User: The target is a YCII-related domain-containing protein from Actinomycetota, and the binder is a nanobody. How does the starting design sit?

Target: MYAVILDYIRPLDEIDAALADHVTWLDAQYAAGTFLASGRREPRVGGMIIAADVSRDVLDAALAGDPFAVRSLATHTVYEFHPSKWADGVDERLRERMS

Starting binder: EVQLVESGGGTVQPGGSLRLSCEVSGTIFRFLISGWDRQAPGKQRELVATIAIGGTTYYADSVKGRFAISRDKDKNTVYLEMNNLKPEDTAVYYCDVRYFRDGGSELEPSWGQGTQVTVSS

Co-folded model of the target and the binder:
Amino acid sequence: MYAVILDYIRPLDEIDAALADHVTWLDAQYAAGTFLASGRREPRVGGMIIAADVSRDVLDAALAGDPFAVRSLATHTVYEFHPSKWADGVDERLRERMS
Amino acid sequence: EVQLVESGGGTVQPGGSLRLSCEVSGTIFRFLISGWDRQAPGKQRELVATIAIGGTTYYADSVKGRFAISRDKDKNTVYLEMNNLKPEDTAVYYCDVRYFRDGGSELEPSWGQGTQVTVSS
């Protein structure tokens, strides 16, 4: 699995102008099963994506299609990790967060 | 370690066309996003066009319909076809590529030195 950290490198008004396209891209990745969760960081300096255990090539190609990457609005930092423990019913709780 | 060389700039009349090329050399690597920025005298550098490895493109509103970005997948070369050029397009044009360094966690840019485009009679 992967944690992807996004850091904004442009003013928030430029981020907001691209936000609808960014969400459309997220929806495609969720439909493909590439992403498990994503959200805005607090304070509002970027976001985070939790990605499924896909190949690094698949993840890298997906991230390259992010409007925030394509338009140079944010940086993307990838951390791979190997989950060894899970809370009971975690996939159900993840689906509830996607509302 | 990575070097980008822009070419194809020059002087052209309004309504003319140019094709910029960016050759990437140095250490063999895979780059995921390629693009062109420009900077006119006294102005901030602005993004002109980008192309992602999956084919997604972006164009600044000022160049939509006039400029076309492309990439040769078998070569480390990025192109910008510029049509119907206007005096406002006068600038130094910079190529960039973005990639993850060998085993790296960050999507990092590399930039070229620029090529001059001048649109005047």
């Amino acid at each position: 699995m992967y944690a992807v950290i996004l850091d904004y490198i442009r003013p928030l008004d430029e981020i907001d102008a691209a936000l609808a396209d960014h969400v459309t891209w997220l929806d495609a990745q969720y439909a493909a099963g590439t992403f498990l969760a994503s959200g805005r960081r607090e304070p509002r300096v970027g976001g985070m994506i939790i990605a499924a255990d896909v190949s690094r090539d698949v993840l890298d190609a997906a991230l390259a299609g992010d409007p925030f990457a394509v338009r140079s609005l944010a940086t993307h930092t990838v951390y791979e990790f190997h989950p060894s423990k899970w809370a009971d019913g975690v996939d159900e709780r993840l689906r509830e967060r996607m509302s | 370690e990575v070097q980008l060389v822009e070419s194809g700039g020059g002087t052209v009349q309004p309504g003319g066309s140019l094709r910029l090329s960016c050759e990437v050399s140095g250490t063999i690597f895979r780059f995921l996003i390629s693009g062109w920025d420009r900077q006119a005298p006294g102005k901030q550098r602005e993004l002109v066009a980008t192309i992602a490895i999956g084919g997604t493109t972006y164009y600044a509103d000022s160049v939509k319909g006039r400029f076309a970005i492309s990439r040769d997948k078998d070569k480390n070369t990025v192109y910008l076809e510029m049509n119907n050029l206007k005096p406002e397009d006068t600038a130094v044009y910079y190529c960039d590529v973005r990639y993850f360094r060998d085993g790296g966690s960050e999507l990092e840019p590399s930039w070229g030195q620029g090529t001059q485009v001048t649109v005047s009679s």

Advisor: Every structure and outcome here is computed, and none is measured. Numbering runs sequentially along each chain, with no antibody scheme.

The binder covers a helical stretch of the target and a neighbouring strand. In CDR1, R30 forms a salt bridge with target D60, L32 rests against D60, and I33 against A64 and A69. In CDR2, T50 holds target V70 and I53 meets A61, while Y58 and framework L47 lie against R71. In CDR3, R98 reaches target A69 and S72, F100 meets D60 and V78, and S105, E106 and L107 follow the strand from V78 to H76.

User: Each step edits the template, the best design so far. What happens with Y58K, replacing the binder's ring against target R71?

Advisor: Computed binding goes down sharply, and no reliable placement emerges. An aromatic ring suits the flat, charged end of an arginine, whereas lysine probably removes that surface and brings a repelling charge.

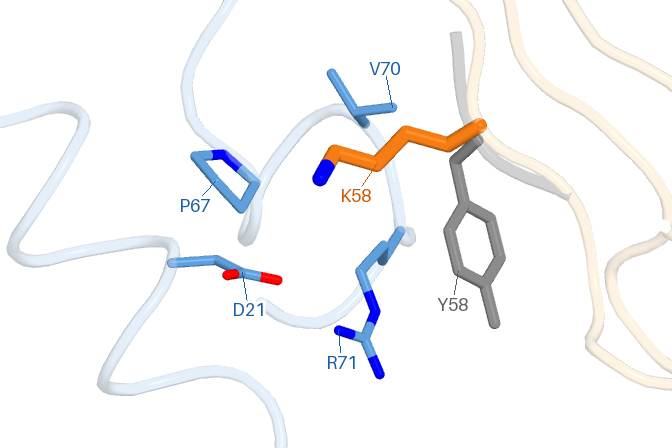
Y58K is overlaid on the earlier pose near target V70 and R71, with the old side chain gray, the new one orange and target residues blue. Throughout, dashed lines are the polar contacts of just the one model drawn; a bond that most other predictions lack is treated as absent in the text.

User: Binder R98 hydrogen-bonds to target S72 and the A69 backbone. What about R98N?

Advisor: The edit is predicted to be very damaging, leaving the binder's position uncertain. Asparagine can donate hydrogen bonds, but it is uncharged and probably too short to reach these partners.

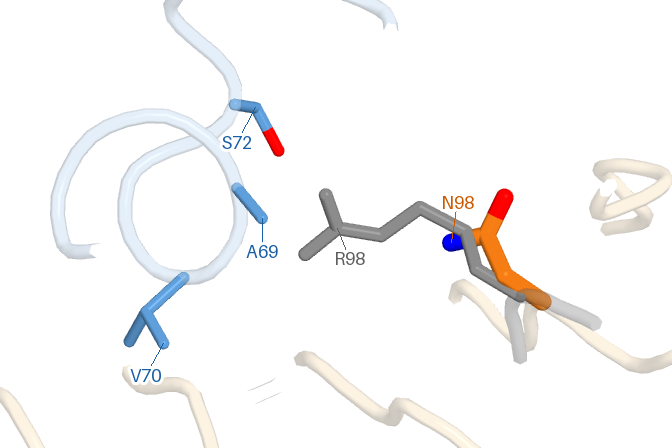
R98N is overlaid on the earlier pose beside target A69, V70 and S72.

User: And T50I? The binder's threonine touches target V70 and hydrogen-bonds to its backbone.

Advisor: The modelled interface deteriorates badly, with no dependable pose. Isoleucine keeps the branching but adds bulk and lacks the hydroxyl, which may leave that backbone group without a partner.

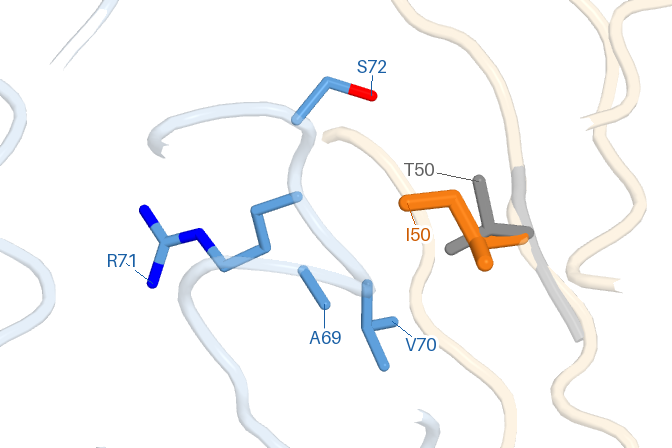
T50I is overlaid on the earlier pose near target A69, V70 and R71.

User: How does R98S fare, at the binder's link to target A69 and S72?

Advisor: The modelled interaction gets much weaker, and the binder finds no settled position. As with asparagine, a short polar group seems unable to replace a long, positive one.

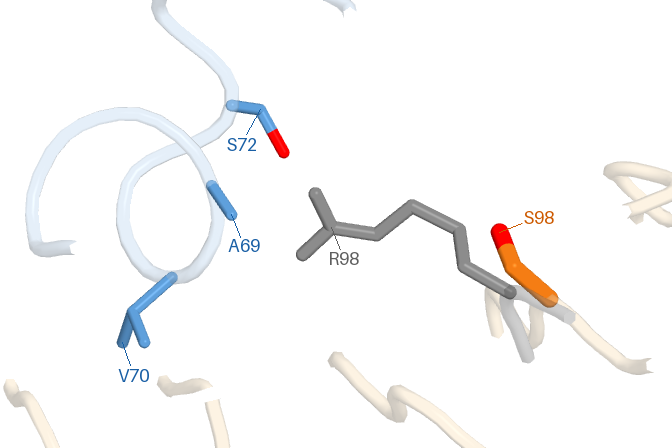
R98S is overlaid on the earlier pose beside target A69, V70 and S72.

User: Take G104R+L107G. Binder G104 only grazes target R56, and L107 makes a backbone hydrogen bond with H76.

Advisor: Computed binding goes down. Neither new residue keeps steady contact, and binder S105 loses its bond to V78. F100 moves from target D60 and V78 to L63, A64 and a backbone bond with R56. Changing where the glycine sits may reshape CDR3, though neither edit can be blamed individually.

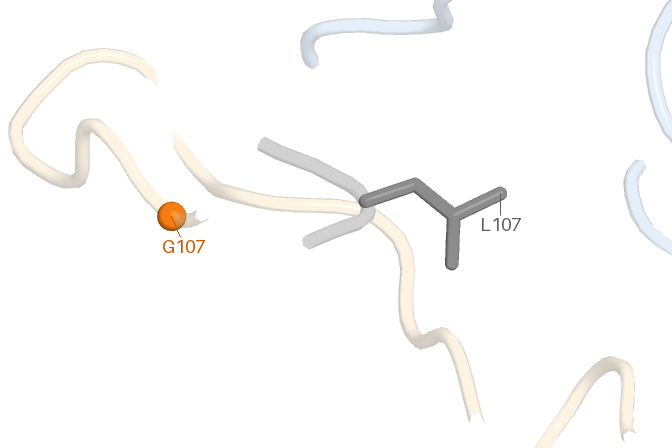
L107G is shown with the old binder overlaid on the new pose and no target residue close enough to draw.

User: What about R98K+S105N? Binder R98 bonds to target A69 and S72, and S105 pairs backbone to backbone with V78.

Advisor: The modelled interface improves, so this becomes the template. K98 keeps the arginine's hydrogen bonds. N105 retains the backbone pairing, lies against V78 and adds a side-chain bond to its backbone, although binder E106 leaves T77. The closer hold on V78 is a plausible cause, but the edits are not tested separately.

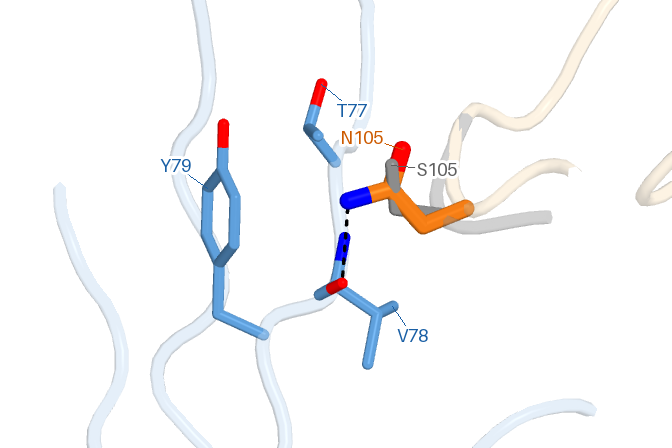
S105N is shown beside target T77, V78 and Y79.

User: Now T50F+K98H, where binder T50 bonds to the target's V70 backbone and K98 to A69 and S72?

Advisor: This pair is predicted to be severely damaging, and no trustworthy pose results. Phenylalanine is bulky and has no hydroxyl, while histidine is shorter than lysine and mostly neutral. Either could be responsible.

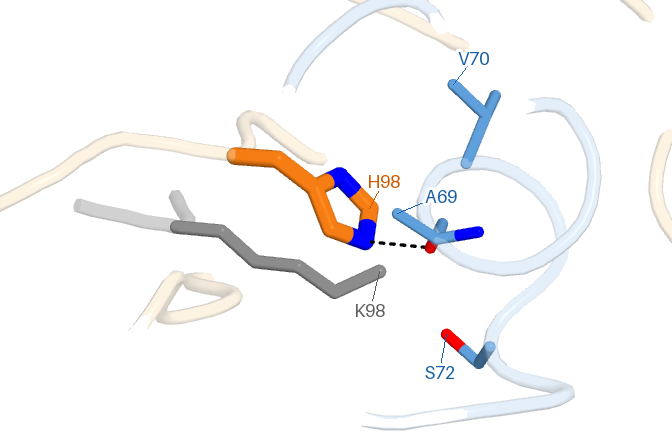
K98H is shown near target A69, V70 and S72.

User: Binder N105 holds target V78, and L107 pairs with the H76 backbone. What does N105D+L107Y do?

Advisor: The modelled interaction gets weaker. The pose shifts and neither new residue stays in contact, while binder F100 leaves V78 for R56, L63 and A64. Aspartate cannot donate the side-chain bond that asparagine does, which may loosen the strand pairing, but the larger tyrosine could also contribute.

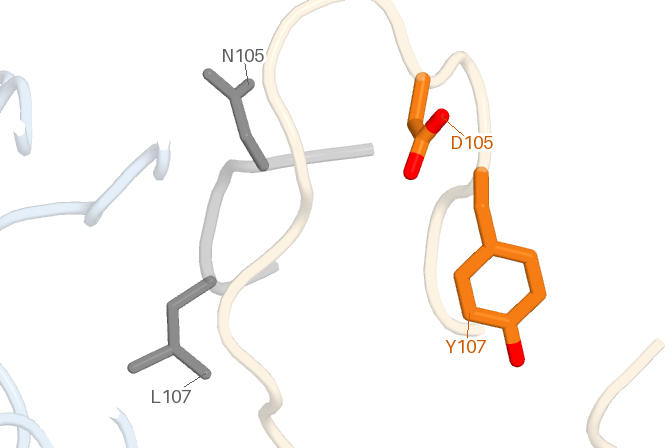
N105D+L107Y is shown with the old binder overlaid on the new pose and no target residue within drawing range.

User: And Y58N+F100V? Binder Y58 lies against target R71, and F100 against D60 and V78.

Advisor: Computed binding falls steeply, with no clear placement for the binder. Both edits trade a large side chain for a small one, probably costing contact surface, though their shares are unknown.

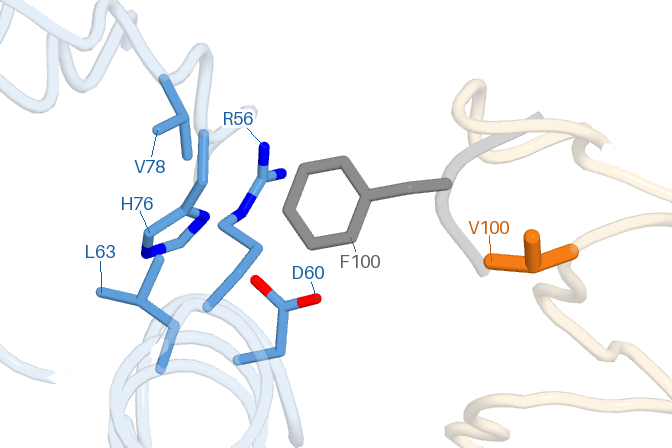
F100V is overlaid on the earlier pose near target R56, D60 and V78.

User: What if F100R replaces that same ring against target D60 and V78?

Advisor: It is predicted to be advantageous and joins the template. R100 forms a salt bridge with D60 and lies against both D60 and R56, and binder G104 gains a backbone bond to R56. These gains apparently outweigh the like charge of R56 and the loss of hydrogen bonds from K98 to A69, from the N105 side chain to V78, and from L107 to H76.

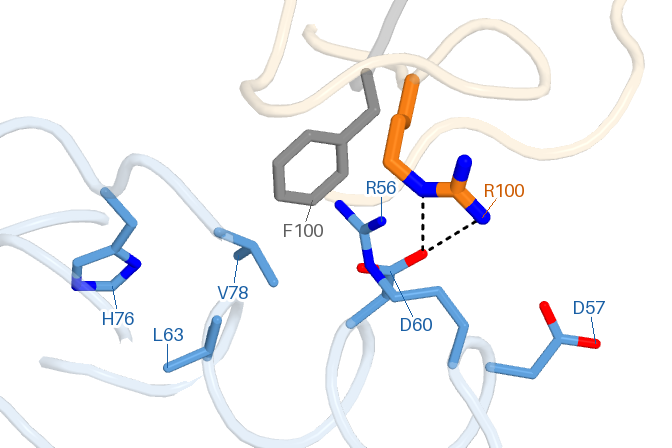
F100R is shown among target R56, D57, D60 and V78.

User: Consider L32I+Y58E, with binder L32 resting against target D60 and Y58 against R71.

Advisor: The modelled interface deteriorates greatly, and the pose becomes uncertain. Glutamate could in principle pair with R71, yet every replacement of Y58 accompanies a large loss, which suggests the ring matters. The altered branching at position 32 may hurt too.

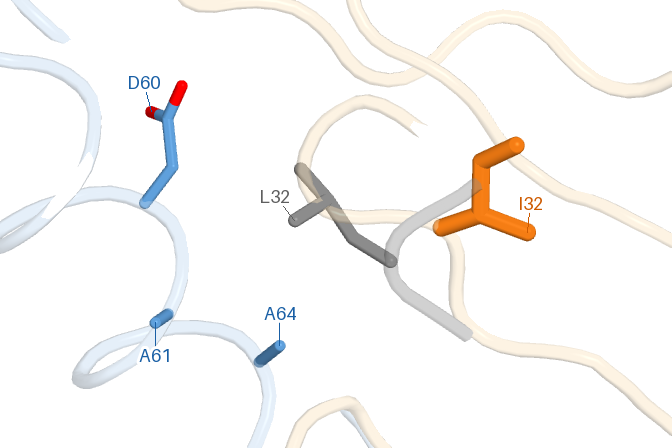
L32I is overlaid on the earlier pose near target D60, A61 and A64.

User: How about I53L+T56M? Binder I53 contacts target A61, and T56 just brushes G65 and V70.

Advisor: The modelled interaction gets far weaker. M56 settles against G65, but L53 hardly reaches A61. Binder A52 also loses its contact with A64, and R30 its bond to the D57 backbone, both present in the template. Together the edits may unseat CDR2 from the helix.

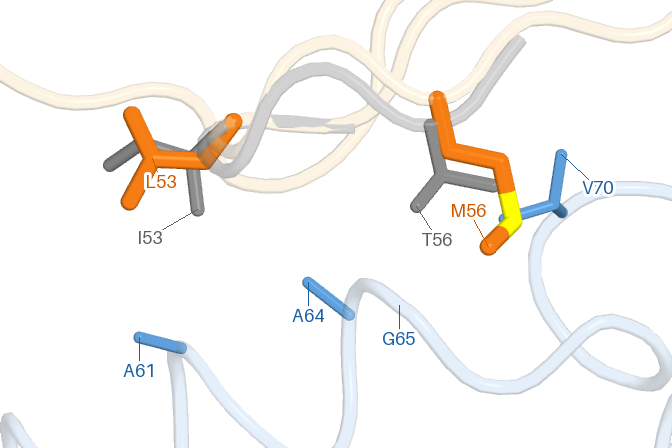
I53L+T56M is shown beside target A61, A64, G65 and V70.

User: Binder I33 covers target A64 and A69. What comes of I33D?

Advisor: Computed binding drops heavily, and no credible pose remains. Alanine methyl groups offer nothing to offset a charge, so burying aspartate against them is probably costly.

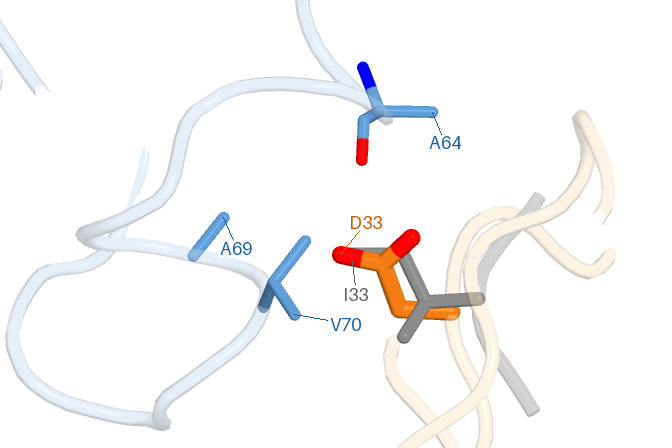
I33D is shown near target A64, A69 and V70.

User: And K98Y, where the binder's lysine now bonds only to target S72?

Advisor: The modelled interface deteriorates. Y98 makes no lasting contact with the target. Tyrosine has length and a hydroxyl, so this position probably also needs the flexibility or positive charge that lysine and arginine share.

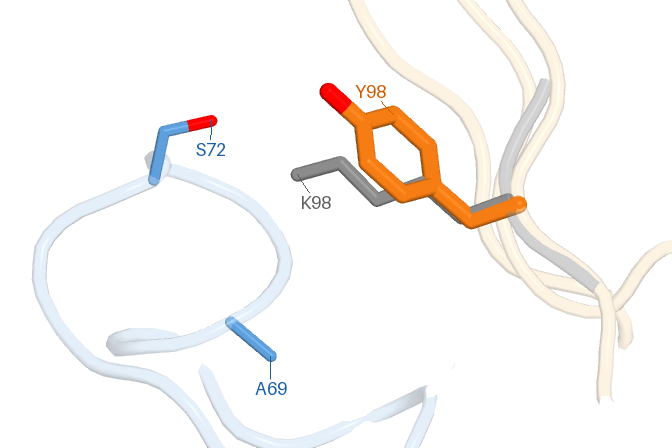
K98Y is shown beside target A69 and S72.

User: What does A52T do to the binder's alanine against target A64?

Advisor: It is predicted to be strongly damaging. T52 only skims A64 and V70, even though binder T50 and Y58 gain contact with V70. A branched side chain may be too large for a close fit against the helix.

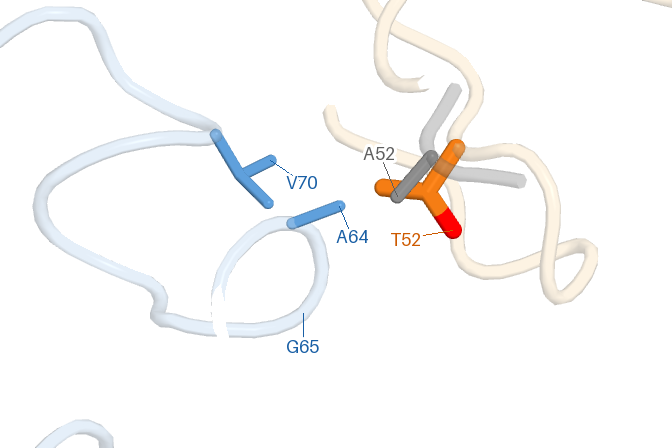
A52T is shown near target A64, G65 and V70.

User: Binder F31, in CDR1, has no steady contact with the target. What about F31I?

Advisor: Computed binding goes up, and the edit is carried into the template. I31 has no steady contact either, so the contacts do not explain the gain. An effect on the shape of CDR1 is possible.

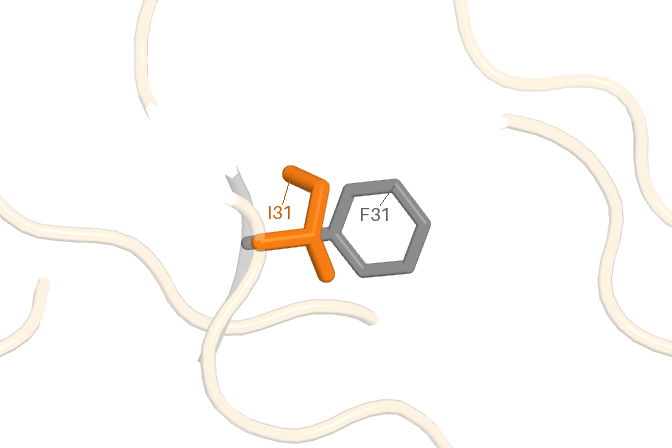
F31I is shown with no target residue near enough to draw.

User: And N105W? The binder's asparagine touches target V78 and pairs with its backbone.

Advisor: The modelled interaction gets much weaker. W105 lies against V78 and Y79, but the backbone bond is gone. The large ring probably holds CDR3 out of line with the strand, and the added surface does not compensate.

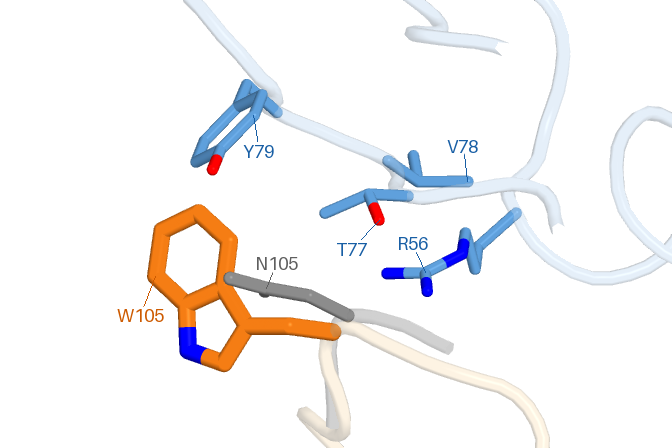
N105W is shown near target T77, V78 and Y79.

User: Which design comes out best, and what does this target want from a binder?

Advisor: The best carries F31I+R98K+F100R+S105N. Its predicted binding is far better than the starting design's, and its interface is modelled with confidence.

Final binder: EVQLVESGGGTVQPGGSLRLSCEVSGTIFRILISGWDRQAPGKQRELVATIAIGGTTYYADSVKGRFAISRDKDKNTVYLEMNNLKPEDTAVYYCDVKYRRDGGNELEPSWGQGTQVTVSS

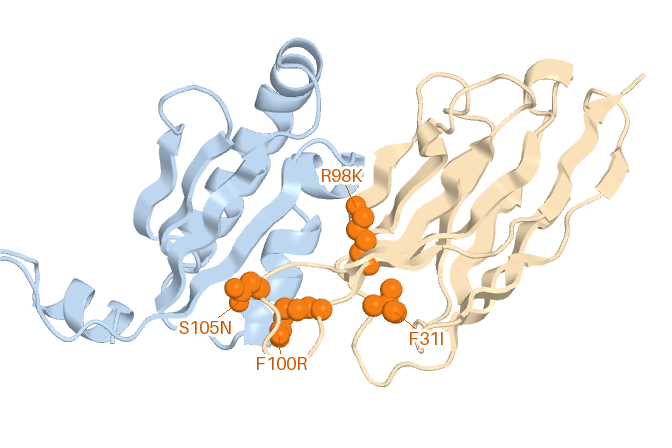
The whole final complex is shown with the target pale blue, the binder pale orange and the side chains changed from the start as orange spheres.

The predictions favor a close, nonpolar fit along the target's helix, with binder I33 against A64 and A69, a small A52 against A64, and I53 against A61. They favor a small hydroxyl-bearing residue at binder position 50 for the V70 backbone, and tyrosine at 58 against R71. Isoleucine is preferred to phenylalanine at 31, for unclear reasons.

Long, positive side chains suit binder position 98, which reaches target S72, and position 100, which pairs with D60. In the final model, binder R30 also forms a salt bridge with D57. At 105, a compact neutral residue such as asparagine or serine preserves the backbone pairing with V78.

The predictions argue against charge at 33, added bulk at 50, 52 or 105, short or aromatic residues at 98, and removing the ring at 58.